The target is the flagellar protein FlbD from Myxococcia; the chain modelled here may be only one domain of it. The binder is a 79-residue minibinder.

Target sequence: MIWVTRLDGERVLLNDDQVLFVEATHDTLLVLSSGDRLRILESPEELVDRVAQWRQRIMGLSLLHELEPDPIGPGE

Starting binder: SRRYSKKEFLLMIMKYDLEMAKKAKSKREKLRLFLSAKSLFYEFMKELAEEDDDSEETLKMKKEFEELFVELYRILRAN

In silico complex, binder last:
Amino acid sequence: MIWVTRLDGERVLLNDDQVLFVEATHDTLLVLSSGDRLRILESPEELVDRVAQWRQRIMGLSLLHELEPDPIGPGE
Amino acid sequence: SRRYSKKEFLLMIMKYDLEMAKKAKSKREKLRLFLSAKSLFYEFMKELAEEDDDSEETLKMKKEFEELFVELYRILRAN
């Protein structure tokens, strides 16, 4: 889940799992699996950056749960 | 205009993770990146299975994804 910005400046929370295509011109068009279309200000590269950081954050939370008693030992 | 498929998008994320892996300093950062890469690998393989597509373009992307994953694994494990 990442924040993106519509052309009018409205911030929208995007579920990146629903993105089917990304089409870039001077703005970015997202085609969702529902068939809906969303036009945003962020570039494809900015989307990748935010999605990658979000995924790493989620993995960090999952890691804390699994390693509660001994955080690093067996994962090497 | 440029169009990026779901597979291409996942590949771009894997490349980002690889660049972060080259800069990672702590074991905890490295482990987070490895878990992210493993998750991406599952998602990419799921996309391949759903498409059931053996085109040259798809096979090239699969090979590239596998090579990136292997490289990321080597960097993060540091033997």
């Amino acid at each position: 889940m990442i924040w993106v910005t519509r052309l009018d400046g409205e911030r929208v929370l995007l579920n990146d799992d629903q993105v089917l295509f990304v089409e870039a011109t001077h703005d970015t068009l997202l085609v969702l699996s529902s068939g809906d279309r969303l036009r945003i200000l962020e570039s494809p590269e900015e989307l990748v950056d935010r999605v990658a950081q979000w995924r790493q954050r989620i993995m960090g939370l999952s890691l804390l749960h699994e390693l509660e008693p001994d955080p690093i030992g067996p994962g090497e | 205009s440029r169009r990026y498929s779901k597979k291409e998008f996942l590949l771009m994320i894997m490349k980002y993770d690889l660049e972060m892996a080259k800069k990672a300093k702590s074991k905890r950062e490295k482990l987070r990146l490895f878990l992210s890469a493993k998750s991406l690998f599952y998602e990419f393989m799921k996309e391949l299975a759903e498409e059931d597509d053996d085109s040259e373009e798809t096979l090239k992307m699969k090979k590239e994804f596998e090579e990136l994953f292997v490289e990321l694994y080597r960097i993060l494990r540091a033997n």

The target site combines a short strand, Leu20 to Ala24, with helical residues between Pro44 and Leu64. Val22, Leu47, Val48, Ala52, Met59 and Leu63 offer greasy surface. Around them sit charged residues: acidic Asp16, Asp17, Glu23, Glu45 and Asp49, and basic Arg55. The starting binder could not be placed on the target with any confidence, so its contacts were unknown. Every structure and outcome below was computed, none was measured, and whether any of these designs binds is unknown. Each trial was compared with the incumbent, the best design so far.

Trial 1 was F9V, in the binder's first helix. With no trustworthy placement, nothing could be said about what Phe9 touched. The modelled interface deteriorated, and the starting design stayed the incumbent. Val9 had no reliable placement either, so the contacts don't explain the result.

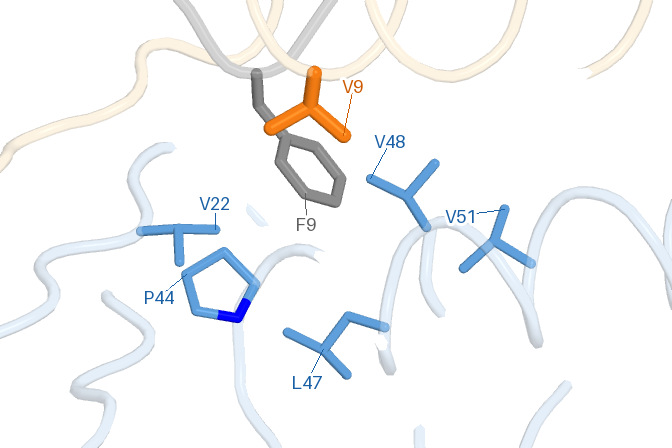
Close-up of F9V, with the old side chain in gray, the new one in orange and target residues Val22, Pro44, Leu47, Val48 and Val51 in blue. Here and below, any dashes link polar atoms that lie close in one sampled model; the text counts only contacts that most of the models share.

Trial 2 was K6H, near the start of the same helix. The contacts of Lys6 were equally unknown. This swap left the modelled interface about where it was, so Lys6 was kept. The pose remained uncertain, and no contact could be credited to His6.

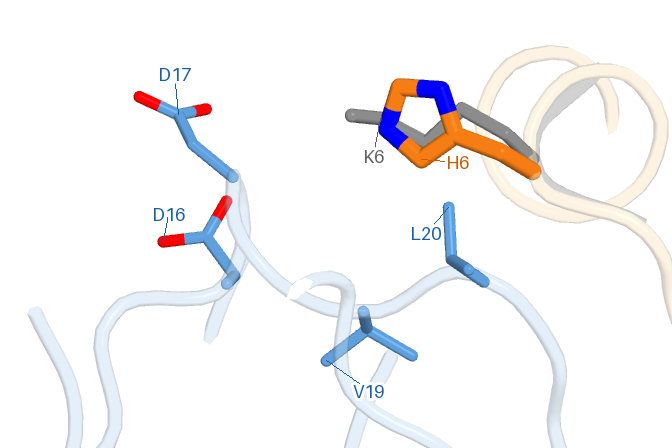
Close-up of K6H, with target residues Asp16, Asp17, Val19 and Leu20.

Trial 3 tried another side chain at that position, K6R, again from a lysine without known contacts. The modelled interface improved, and Arg6 joined the incumbent. The binder now had a confident placement. The Arg6 side chain hydrogen-bonded to the backbone of the target's Asp16 and Val19 and packed against Asp17 and Leu20, while its backbone paired with that of Leu20. Arginine can form more hydrogen bonds than lysine or histidine, and its positive charge probably suits this acidic corner.

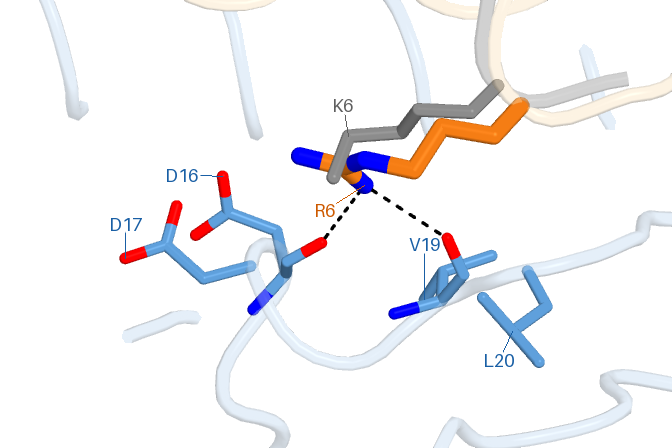
Close-up of K6R, with target residues Asp16, Asp17, Val19 and Leu20.

Trial 4 was K27V, in the second helix, where Lys27 had no lasting contact with the target. The modelled interface was essentially unchanged, and the incumbent kept Lys27. Val27 found no lasting contact either, which probably explains why the swap mattered so little.

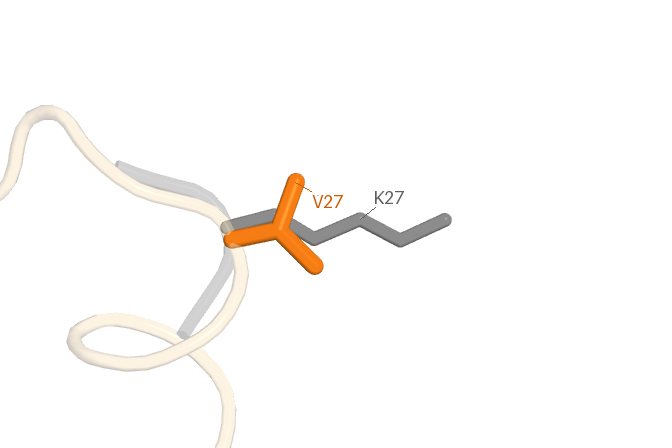
Close-up of K27V, with the old binder laid onto the new pose and no target residue near enough to be drawn.

Trial 5 repeated F9V, this time on the Arg6 incumbent. Phe9 could now be seen packing on the target's Val22, Leu47 and Val48. The modelled interface deteriorated, so Phe9 stayed. The confident placement was lost with the swap. Valine is smaller and has no ring, so it probably covered too little of this greasy patch.

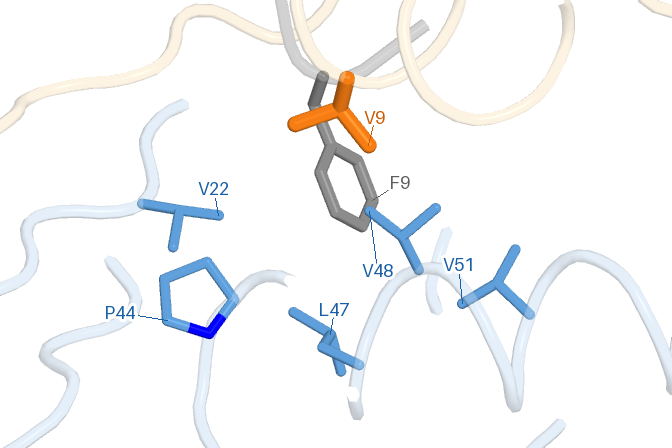
Close-up of F9V on the Arg6 design, with target residues Val22, Pro44, Leu47, Val48 and Val51.

Trial 6 went the other way in size with F9W, replacing the same Phe9 and its contacts with Val22, Leu47 and Val48. Here too the modelled interface deteriorated, and the incumbent was unchanged. Trp9 had no confident placement. Tryptophan is greasy and aromatic but larger than phenylalanine, so it may have been too bulky for the space.

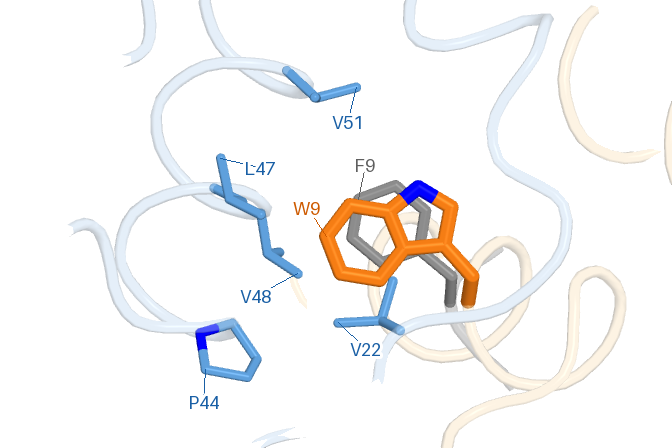
Close-up of F9W, with target residues Val22, Pro44, Leu47, Val48 and Val51.

Trial 7 was Y16S, further along the first helix. Tyr16 packed on the target's Val48, Asp49 and Ala52 and hydrogen-bonded to Asp49. The modelled interface improved, and Ser16 was carried forward. Ser16 kept the hydrogen bond to Asp49 but lost the packing. Elsewhere, the binder's Met12 gained packing on Pro44, while Arg6 lost its packing on Leu20. The surviving polar link may have limited the cost, but these contacts don't account for the gain.

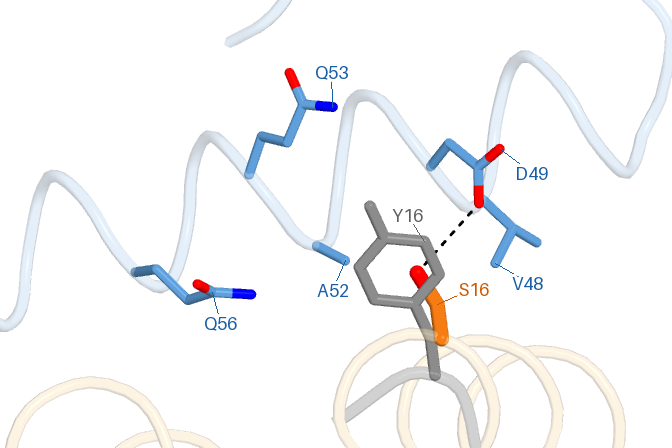
Close-up of Y16S, with target residues Val48, Asp49, Ala52, Gln53 and Gln56.

Trial 8 was R32S, in the second helix, where Arg32 packed on the target's Met59 and Gly60. The modelled interface improved by a large margin, and Ser32 entered the incumbent. Ser32 still packed on Met59. Binder residue Met20 gained packing on Gln53, and Ser36 gained a hydrogen bond to Arg55. A long, charged side chain was probably a poor match for this largely uncharged spot, where a small one could sit more easily.

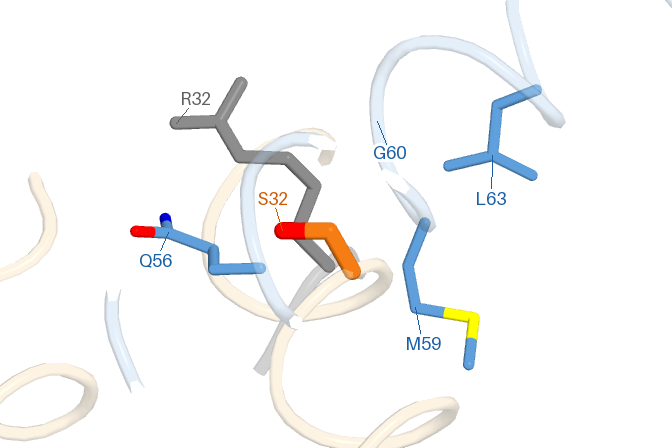
Close-up of R32S, with target residues Gln56, Met59, Gly60 and Leu63.

Trial 9 was S5N, in the loop before the first helix. Ser5 made only marginal contact with the target's Leu20 and Phe21. With the swap, the modelled interface improved, and Asn5 was kept. Asn5 touched the same two residues just as lightly. The visible changes were at its neighbors: Ser1 traded packing on Thr25 for a hydrogen bond to Glu23, and Arg3 packed on Glu23 and formed a salt bridge with it. How Asn5 would have caused this is not clear from the contacts.

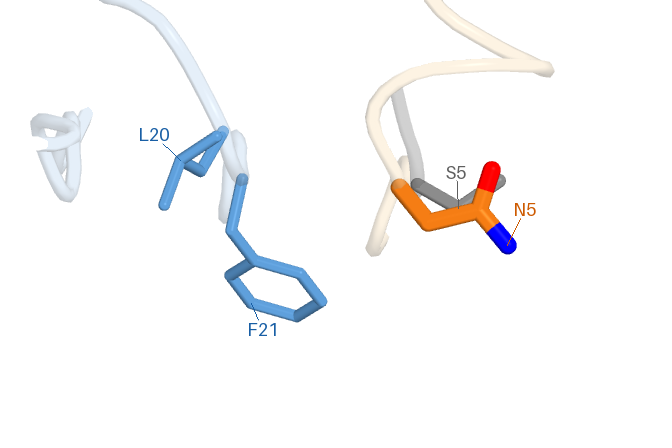
Close-up of S5N, with target residues Leu20 and Phe21.

Trial 10 was M12F, in the first helix, where Met12 packed on the target's Pro44 and Val48. The modelled interface deteriorated, and Met12 stayed. Phe12 kept Val48 but lost Pro44. At the edges, Ser1 packed on Thr25 and Asn5 on Phe21, while the Arg3 salt bridge with Glu23 and the Ser36 hydrogen bond to Arg55 disappeared. Phenylalanine's stiffer, bulkier ring probably fitted less well here than flexible methionine.

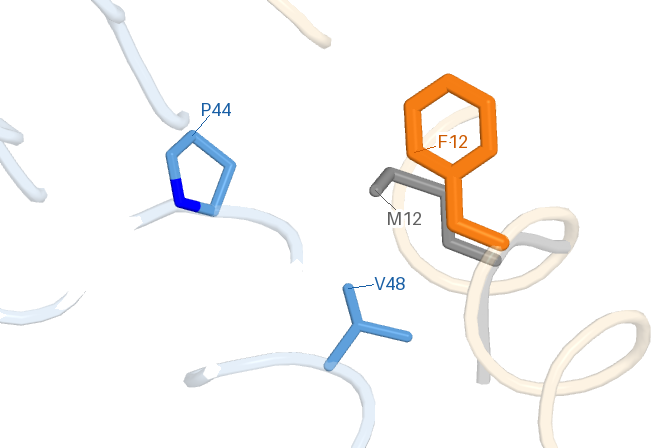
Close-up of M12F, with target residues Pro44 and Val48.

Trial 11 came back to position 9 with F9M. Phe9 by then packed on the target's Val19, Val22, Leu47 and Val48. The modelled interface deteriorated, leaving the incumbent in place. Met9 held on to Val22 alone. Arg3 lost its contacts with Glu23 and Arg6 its packing on Asp17, though Ser1 gained Thr25 and Asn5 gained Phe21. Methionine is greasy but lacks the ring, so greasiness alone was probably not enough.

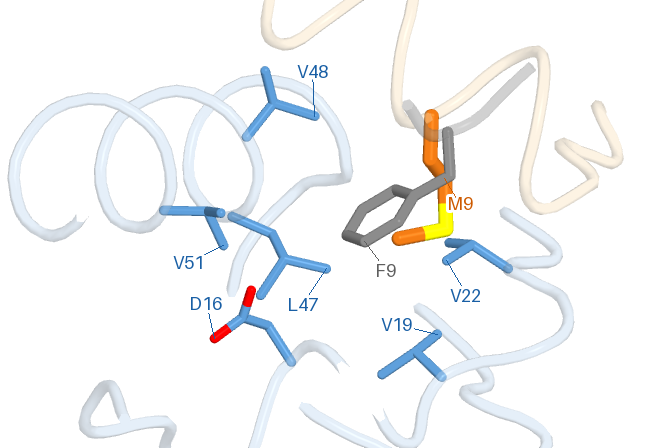
Close-up of F9M, with target residues Asp16, Val19, Val22, Leu47, Val48 and Val51.

Trial 12 was M20L, late in the first helix, where Met20 packed on the target's Ala52 and Gln53. The modelled interface barely moved, and Met20 remained. Leu20 packed on the same two residues, as might be expected of two greasy side chains of similar size. Ser1 gained packing on Thr25, while Ser32 and Ser36 lost hydrogen bonds to Gln56 and Arg55.

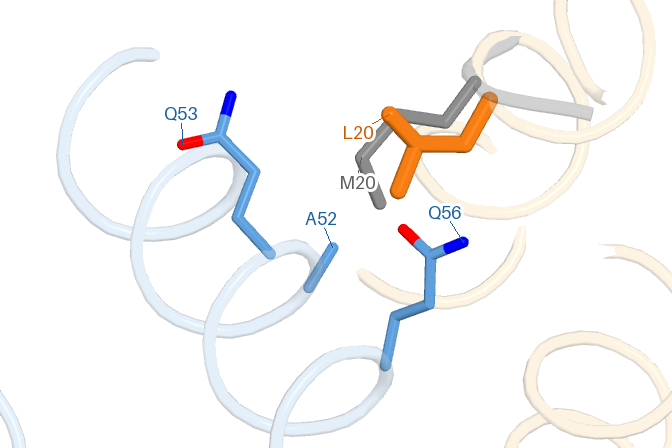
Close-up of M20L, with target residues Ala52, Gln53 and Gln56.

Trial 13 combined two swaps, S16R in the first helix and R28F in the second. Ser16 hydrogen-bonded to the target's Asp49, and Arg28 packed on Leu64. Together they improved the modelled interface, and both were carried forward. Arg16 formed a salt bridge with Asp49 and packed on Val48, Asp49 and Ala52; Phe28 packed on Gly60, Leu63 and Leu64. Ser32 lost its contacts with Gln56 and Met59. Opposite charges at one position and a greasy ring at the other both look favorable, but this trial cannot divide the credit.

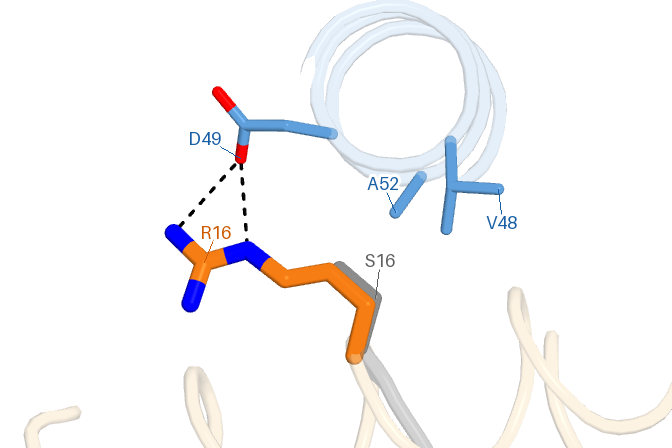
Close-up of S16R, from the trial that also carried R28F, with target residues Val48, Asp49 and Ala52.

Trial 14 was R3K, in the binder's short first strand, where Arg3 packed on the target's Phe21 and Glu23. The modelled interface stayed level, and Arg3 was retained. Lys3 packed on the same pair. Both side chains are long and positively charged, which probably makes them interchangeable beside Glu23.

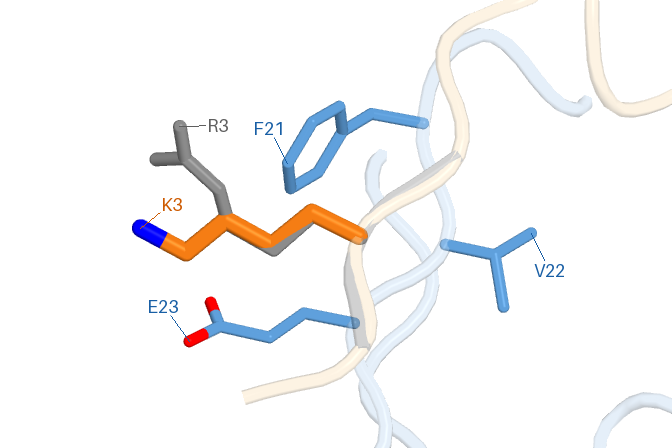
Close-up of R3K, with target residues Phe21, Val22 and Glu23.

Trial 15 was E43T, in the second helix. Glu43 formed a salt bridge with the target's Arg55 but also sat close to Asp17, which has the same negative charge. There was no real change in the modelled interface, and Glu43 stayed. Thr43 had no lasting contact. Arg6 lost Asp17 and Ser36 lost Arg55, while Ser32 regained Gln56 and Met59 and the backbone of Glu29 bonded to Gln56. Losing the attraction may have been offset by losing the repulsion.

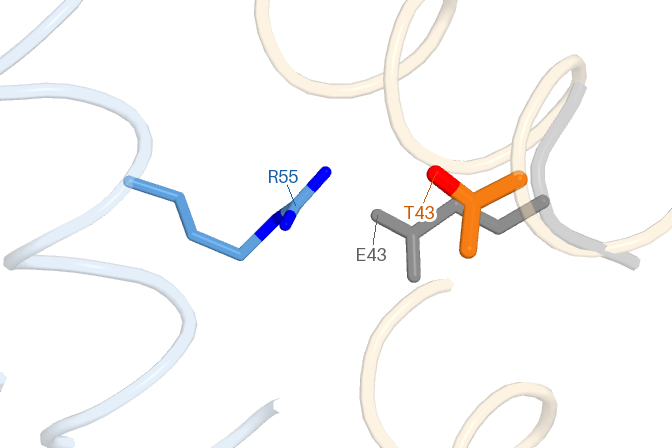
Close-up of E43T, with target residue Arg55.

Trial 16 was R16L. Arg16 packed on the target's Val48, Asp49 and Ala52 and held the salt bridge with Asp49. The modelled interface deteriorated, so Arg16 stayed in the incumbent. Leu16 packed on the same three residues, and Ser32 gained Met59, but the salt bridge was gone. Leucine cannot answer the charge on Asp49, which is the likeliest reason.

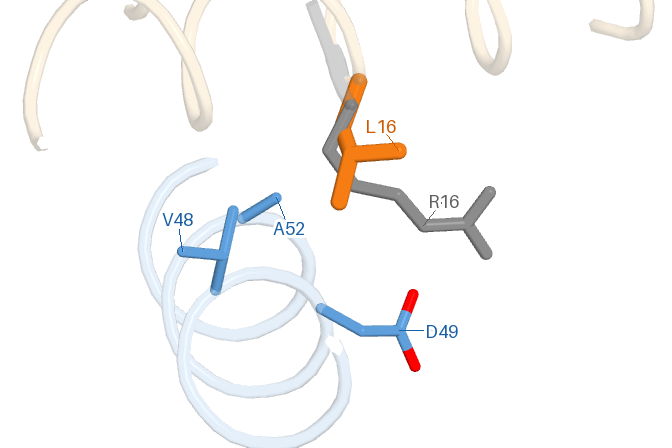
Close-up of R16L, with target residues Val48, Asp49 and Ala52.

Trial 17 was S32A, in the second helix, where Ser32 lay at the edge of contact with the target's Gln56, Met59, Gly60 and Leu63. The modelled interface was much the same afterwards, and Ser32 was kept. Ala32 packed on Met59. Both side chains are small, so either could probably be accommodated.

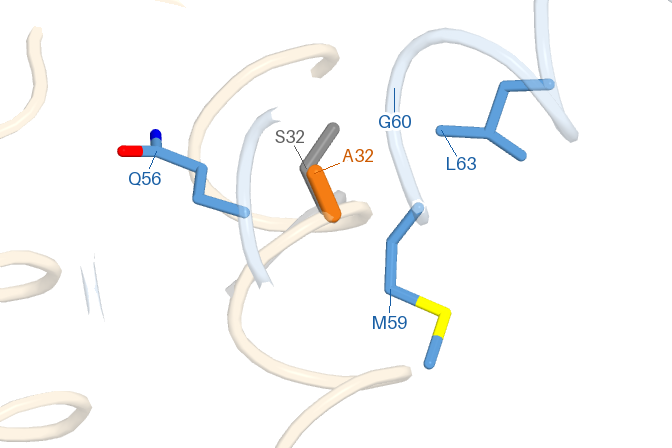
Close-up of S32A, with target residues Gln56, Met59, Gly60 and Leu63.

The best design overall was therefore the one from trial 13, carrying K6R, S5N, R32S, R28F and, at position 16, arginine. Its modelled interface was confident and far better than that of the start.

Final binder: SRRYNRKEFLLMIMKRDLEMAKKAKSKFEKLSLFLSAKSLFYEFMKELAEEDDDSEETLKMKKEFEELFVELYRILRAN

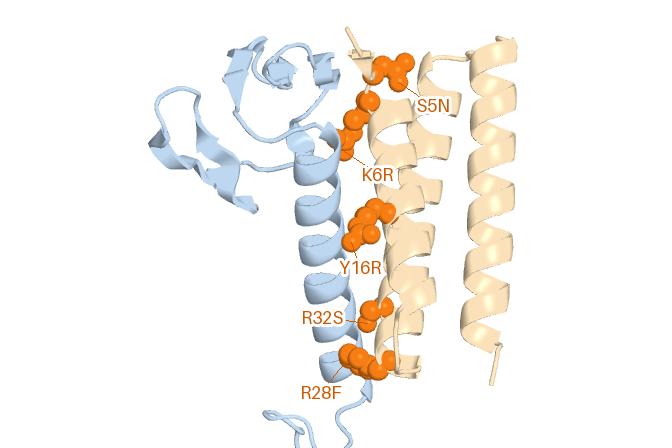
The whole final complex, with the target in pale blue, the binder in pale orange and the side chains that differ from the start as orange spheres.

For this target, the predictions favored a greasy core with matched charges around it. Binder position 9 was the most demanding: phenylalanine facing Val19, Val22, Leu47 and Val48 outdid valine, methionine and tryptophan. Position 12 favored methionine over phenylalanine against Pro44 and Val48. At position 20, methionine and leucine did equally well.

Position 6 favored arginine over lysine or histidine, beside Asp16, Asp17 and the strand. Position 3 accepted either arginine or lysine near Glu23. Position 16 faces Asp49 and favored a side chain that can bond with it: leucine did worse than arginine, though serine had done better than tyrosine, and arginine's gain over serine came together with Phe28. That phenylalanine, against Gly60, Leu63 and Leu64, looks sensible but was never tested alone.

Position 32, near Met59 and Gly60, favored a small side chain, serine or alanine, over arginine. Asparagine was preferred to serine at position 5 for reasons the contacts don't show, while positions 27 and 43 tolerated change. The predictions thus advise against shrinking or enlarging Phe9, leaving Asp49 without a polar partner, or placing a long charged side chain against Met59.